The target is an ACT domain-containing protein from Xanthobacteraceae.

Target sequence: MAYRLRLEVHGVEAAIRALDLLHRLDVAMLELETARRDDGFLVHLSYEATGQDAARHIAVRIGQIVGVKTVELVPFPPRDDALPPAAAPTAALSARC

Starting nanobody, numbered sequentially along the chain: QVQLQESGGGLVQPGGSLRLSCAASGRLSSSDNMSWFRQAPGKEREFVAVAARGNRILFYADSVQGRFTVSRDDAKNTVYLQMNSLKPEDTAVYYCAIVRNILDPEKPDYWGQGTQVTVSA

This is the structural model for those sequences.
């Protein structure tokens, strides 16, 4: 089964260490997307695991890497019906949030 | 012992947003993950989301993925649940909980009192 992580990392070195970990664990990597952000990089990384427990275990290992700020397990493939409507509710969002 | 206090529940229209807060009183260890569960009428309590210390690891239930965001302020011992694009199916009592094993987030060690969220036209 395929799983996807959203990583926030301080620098490219942490992303390299995450990929190296997958390689050493013989985890099949499927897709890698990166984007520069103000204070580092946003990385989307897709990989195969035997189930959700195994996928979460890999995510925890990545979250322990120096330079990784946040690991978030996200849907793969992205679900079209899970996207919020782009225009309407955010205009009404209160400052309370 | 740790005490959990939820707040922020209420009535909201479908498509709306709501933000829940849960403050922990007492000391949390580095292995204490803060989580959200919910229980709809006539249903069992179900996992919603969990945040590790420092927001280093965030997991969600499939049913809320992409609509809900969990975050944690460790300085305030507080976890938040931002709920967007709310549906009538999200109507439930929402519970804050402490989970010590993030790899088994469905087994919390402590529960809060709960806060009602109602999504209705």
């Amino acid at each position: 089964m395929a799983y996807r992580l959203r990583l926030e990392v301080h620098g490219v070195e942490a992303a390299i260490r995450a990929l190296d970990l997958l390689h050493r664990l013989d985890v099949a990597m499927l897709e890698l997307e990166t984007a520069r952000r103000d204070d580092g990089f946003l990385v989307h990384l897709s990989y195969e695991a035997t189930g959700q427990d195994a996928a979460r275990h890999i995510a925890v290992r990545i979250g322990q890497i120096v330079g990784v700020k946040t690991v978030e397990l996200v849907p793969f493939p992205p679900r079209d019906d899970a996207l919020p409507p782009a225009a309407a509710p955010t205009a009404a969002l209160s400052a309370r949030c | 012992q740790v005490q959990l206090q939820e707040s922020g529940g209420g009535l909201v229209q479908p498509g709306g947003s709501l933000r829940l807060s849960c403050a922990a009183s007492g000391r949390l260890s580095s292995s204490d993950n803060m989580s959200w569960f919910r229980q709809a009428p006539g249903k069992e309590r179900e996992f919603v989301a969990v945040a590790a210390r420092g927001n280093r690891i965030l997991f969600y239930a499939d049913s809320v993925q992409g609509r809900f965001t969990v975050s944690r302020d460790d300085a305030k011992n507080t976890v938040y649940l931002q709920m967007n694009s709310l549906k009538p199916e999200d109507t439930a009592v929402y519970y804050c909980a402490i989970v010590r094993n993030i790899l088994d987030p469905e087994k919390p060690d402590y529960w809060g009192q709960g806060t009602q969220v109602t999504v209705s036209a």

Every structure and outcome here is a computed prediction, not a measurement.

## Position 103

The first trial replaces L with E at position 103, in CDR3, where leucine rests against the target's helical R56, H57 and V60. How does the variant compare with the starting design, our template?

It is predicted to bind comparably, so the template stays. Glutamate keeps touching H57 and V60 and hydrogen-bonds to H57, perhaps offsetting the lost contact with target R56.

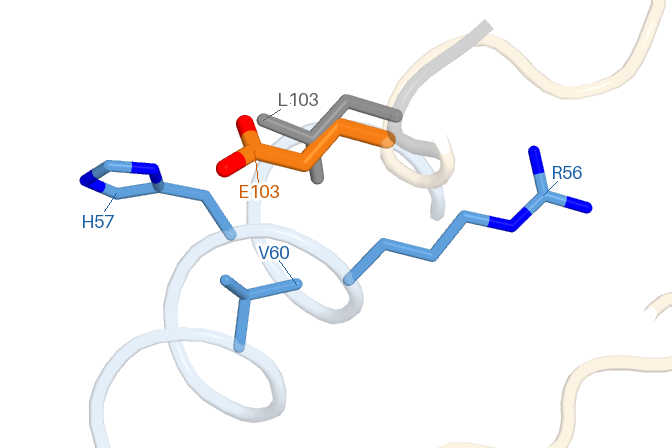
L to E at position 103, with the old side chain gray, the new one orange, and target R56, H57 and V60 blue. Here and below, any dashes link polar atoms that lie close in one sampled model; the discussion ignores those that don't recur across predictions.

## Positions 55 and 56

In CDR2, N55 makes a backbone hydrogen bond to target T70. The binder's R56 bonds to the backbones of target G63, V68 and V71. Could N to D at position 55, with R to S at 56, boost binding?

No, predicted binding falls sharply, and no reliable pose emerges. Serine probably cannot span arginine's reach, though either replacement could contribute.

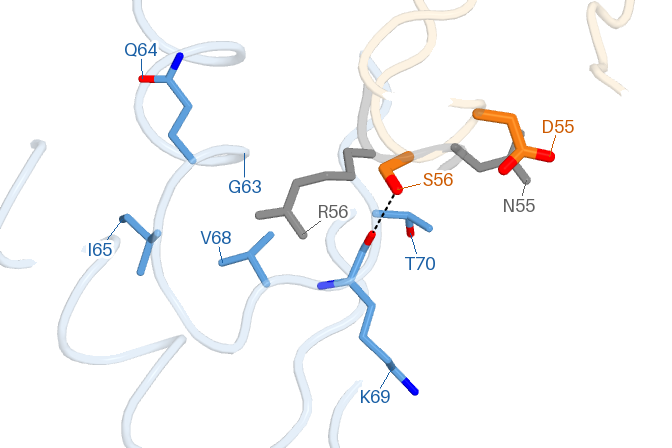
N to D at 55 and R to S at 56, near target G63, V68 and T70.

## Positions 32 and 57

D32 in CDR1 has no steady contact, while I57 in CDR2 leans on target V60. Is D to Q at position 32, with I to R at 57, worth synthesizing?

No, it probably binds far worse, and its placement is uncertain. A charge may suit that nonpolar contact poorly, but the replacements are not separated.

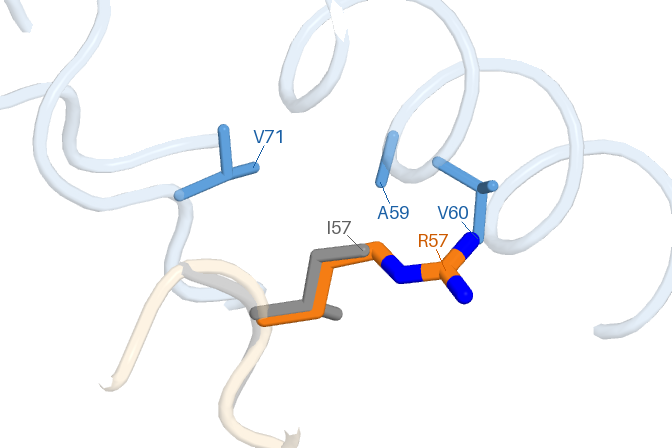
I to R at 57, overlaid on the earlier pose near target A59, V60 and V71.

## Positions 55 and 103

N55 bonds to target T70, and L103 touches the target helix. How does N to W at position 55, with L to F at 103, rate for affinity?

Most likely strongly negative, with no dependable pose. One or both rings may be too bulky.

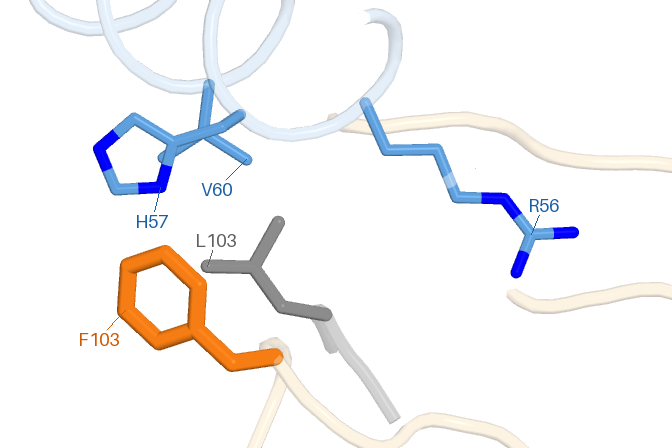
L to F at 103, overlaid on the earlier pose near target R56, H57 and V60.

## Position 56

The binder's arginine side chain bonds to the backbones of target G63 and V68. Does R to F at position 56 undermine the template?

Yes, severely: the prediction no longer settles on a pose. This single replacement suggests that arginine's hydrogen bonds, which phenylalanine's ring cannot supply, anchor the loop.

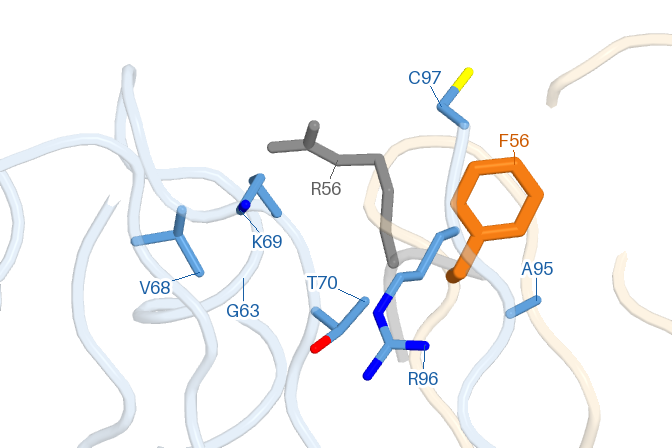
R to F at 56, near target G63, V68, K69 and T70.

## Positions 53 and 59

In CDR2, R53 has no steady contact, and F59 lies against target R56, A59, V60 and L73. After R to P at position 53 and F to Y at 59, how does binding compare?

It is predicted to be far better, and this becomes the template. Y59 touches target R56 and L73, while I57 gains target G63 and I102 gains V60. Proline makes no steady contact but may stiffen the loop. Neither replacement can be credited alone.

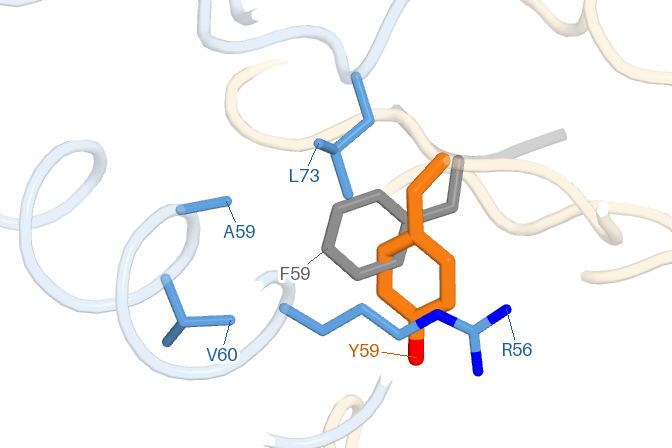
F to Y at 59, near target R56, A59, V60 and L73.

## Position 105

P105 in CDR3 has no steady contact. Could P to D at position 105 strengthen binding?

Yes, it likely does, and the replacement joins the template. Aspartate forms a salt bridge with target R56, apparently outweighing the like charge of target D53 nearby. Binder F47 and Y59 also gain contacts with that arginine, while N55 and Y60 lose backbone bonds.

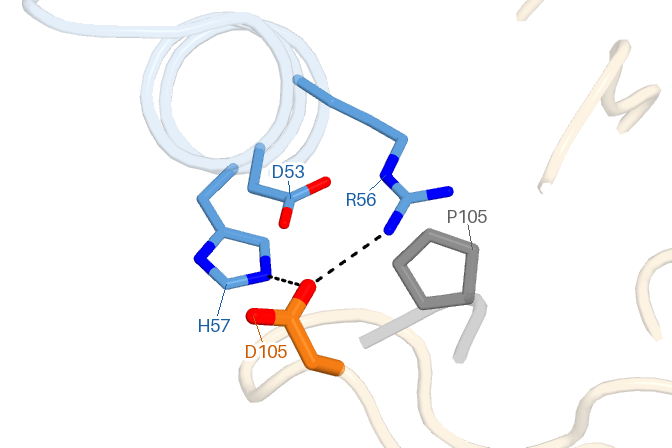
P to D at 105, near target D53, R56 and H57, with the old binder overlaid on the new pose.

## Position 105 again

D105 now pairs with target R56. Is D to S at position 105 worth making?

No, it probably binds much worse. Serine makes no steady contact, and the framework's D62 and Q65 lose contacts with target Y3 and V74. The negative charge appears to matter, since a small polar group does not substitute.

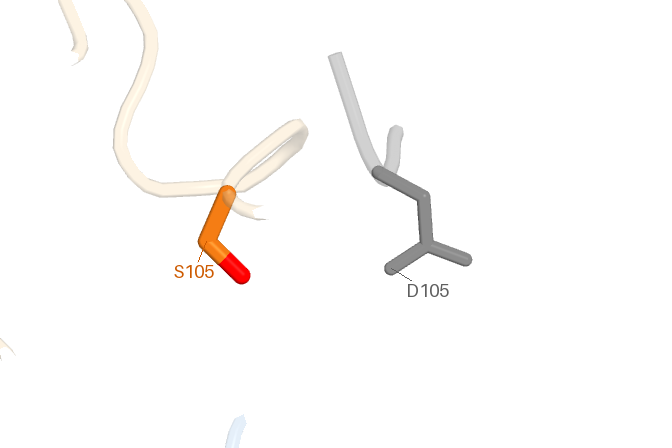
D to S at 105, with the old binder overlaid on the new pose and no target residue close enough to draw.

## Positions 103 and 104

L103 currently touches target V60 and R61, while D104 has no steady partner. How does L to Y at position 103, with D to N at 104, rate?

Strongly negative, most likely. Tyrosine touches target H57 and V60, and asparagine finds no partner. Added bulk or lost charge could be responsible, but the contacts do not settle it.

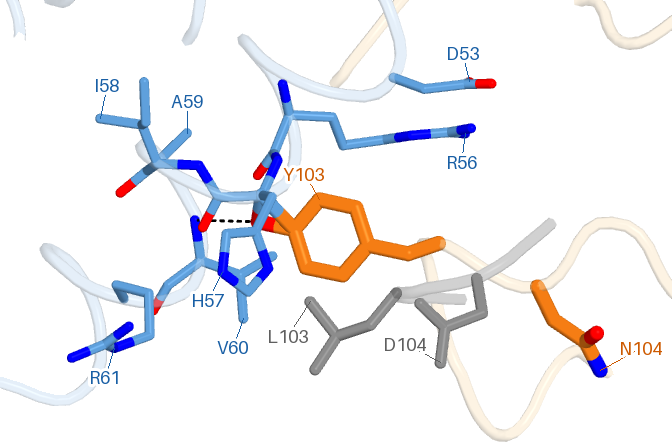
L to Y at 103 and D to N at 104, near target H57, V60 and R61, with the old binder overlaid on the new pose.

## Positions 53 and 105

P53 has no steady contact, and D105 pairs with target R56. Does P to Y at position 53, with D to P at 105, undermine the template?

Yes, predicted binding drops. Neither new residue holds a contact, and the earlier gains at F47 and Y59 reverse. Losing the salt bridge is a plausible cause, though position 53 may contribute.

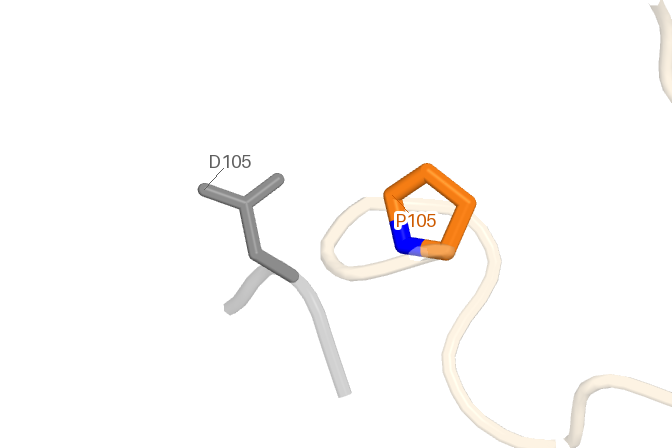
D to P at 105, with the old binder overlaid on the new pose and no target residue close enough to draw.

## Position 104

D104 has no steady target partner. How does the binder fare after D to Y at position 104?

It is predicted to bind worse. Tyrosine only grazes target H57, so the contacts explain little. Aspartate may help through loop shape or overall charge.

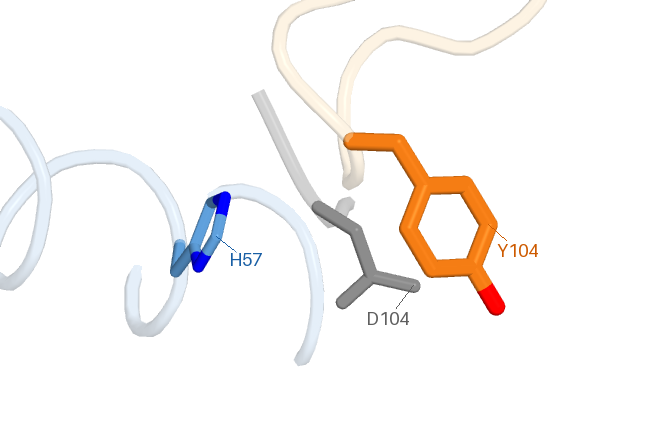
D to Y at 104, near target H57.

## Positions 56 and 59

The binder's R56 now also bonds to target K69's backbone. Y59 touches target A55, R56, A59 and L73, and bonds to that arginine's backbone. Could R to I at position 56, with Y to K at 59, boost binding?

No, a large loss is predicted, without a trustworthy pose. The pair removes both a hydrogen-bonding side chain and a packed ring, and either loss might suffice.

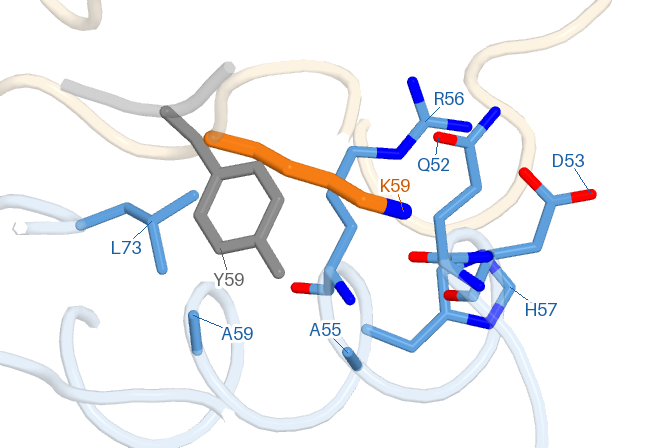
Y to K at 59, overlaid on the earlier pose near target A55, R56, A59 and L73.

## Positions 33 and 59

N33 in CDR1 has no steady contact, while Y59 sits between the target's helix and strand. Is N to H at position 33, with Y to F at 59, worth synthesizing?

Yes, it likely binds far better, and it becomes the template. F59 keeps the same packing partners, E106 gains a salt bridge with target R56, and Y60 loses its bond to target E72. Histidine has no steady contact. The hydroxyl seems dispensable, but which replacement drives the gain is unresolved.

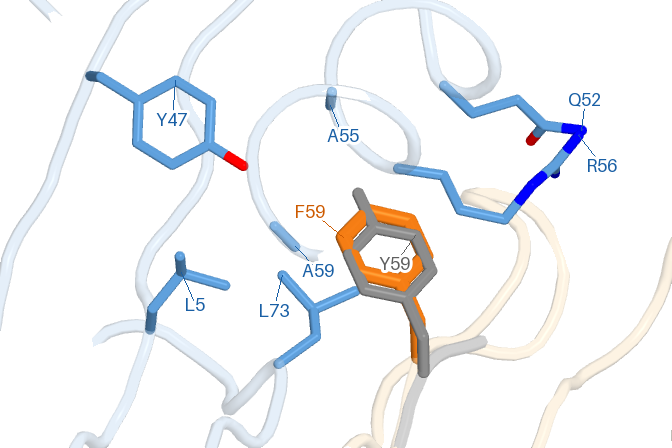
Y to F at 59, near target A55, R56, A59 and L73.

## Position 59

F59 lies against target A55, R56, A59 and L73. How does F to M at position 59 rate?

Most likely strongly negative. Methionine keeps target R56 and A59 but loses A55 and L73. A flexible nonpolar chain apparently fills this space less well than a ring.

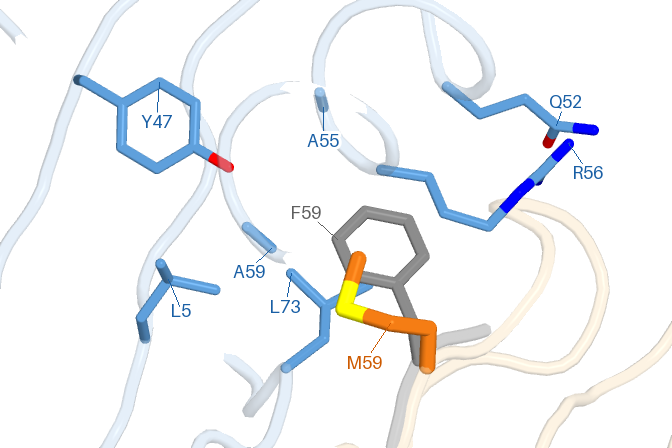
F to M at 59, near target A55, R56, A59 and L73.

## Positions 50 and 57

V50 in CDR2 just brushes target R56, and I57 rests on target V60 and G63. Does V to W at position 50, with I to R at 57, undermine the template?

Yes, predicted binding collapses, leaving no convincing pose. Both variants carrying arginine at 57 fare this way, which casts suspicion on it, although tryptophan could also crowd the interface.

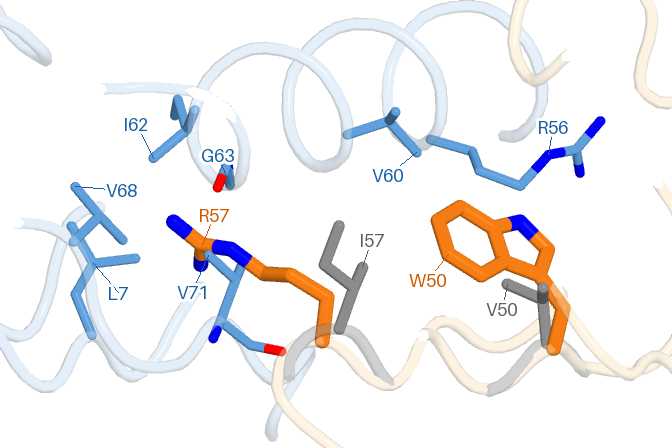
V to W at 50 and I to R at 57, overlaid on the earlier pose near target R56, V60 and G63.

## Positions 56 and 57

The binder's R56 bonds to the target backbone, and I57 lies against the helix. After R to I at position 56 and I to Y at 57, how does binding compare?

It is predicted to be far worse, with no settled pose. Losing arginine could explain this alone, so tyrosine's effect remains unknown.

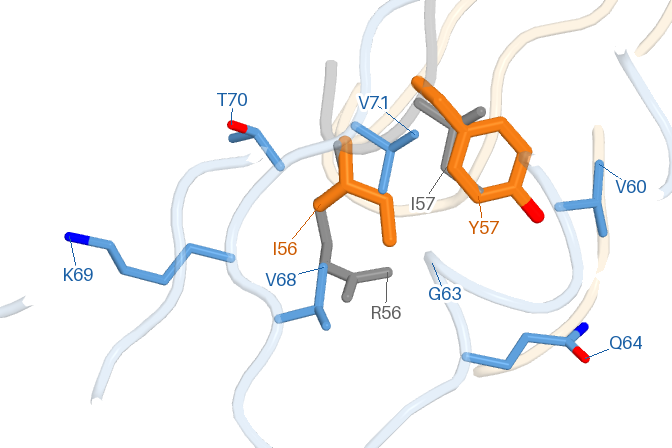
R to I at 56 and I to Y at 57, near target V60, G63, V68 and K69.

## What the target favors

The best design carries N to H at position 33, R to P at 53 and P to D at 105. It is predicted to bind far better than the start, with a confidently modelled interface.

Its sequence: QVQLQESGGGLVQPGGSLRLSCAASGRLSSSDHMSWFRQAPGKEREFVAVAAPGNRILFYADSVQGRFTVSRDDAKNTVYLQMNSLKPEDTAVYYCAIVRNILDDEKPDYWGQGTQVTVSA

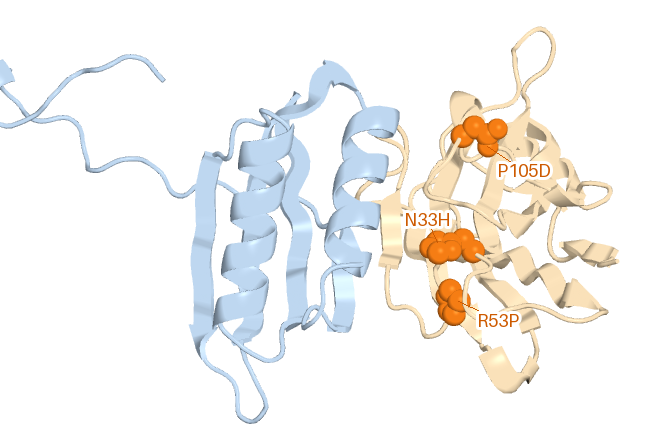
The final complex, with the target pale blue, the binder pale orange and the changed side chains as orange spheres.

The predictions favor an interface built around CDR2. Arginine at 56 bonds to the backbones of target G63, V68 and K69, while the main chain at 56 and 58 pairs with the strand at V71 and L73. Position 57 appears to suit a compact nonpolar side chain against V60 and G63, and 59 an aromatic ring between helix and strand. Framework residues Y60, D62 and Q65 extend the contact.

In CDR3, I102 and L103 cover target V60, and acidic residues are favored near target R56. Aspartate at 105 beats proline and serine, although E106 supplies the salt bridge in the final model. Keeping H33 and P53 is also favored, though neither has steady contacts or is tested alone.

The predictions argue against replacing the binder's R56, losing the ring at 59, or giving up the aspartates at 104 and 105. Arginine at 57 and rings at 103 also look unfavorable, but only on the evidence of paired replacements.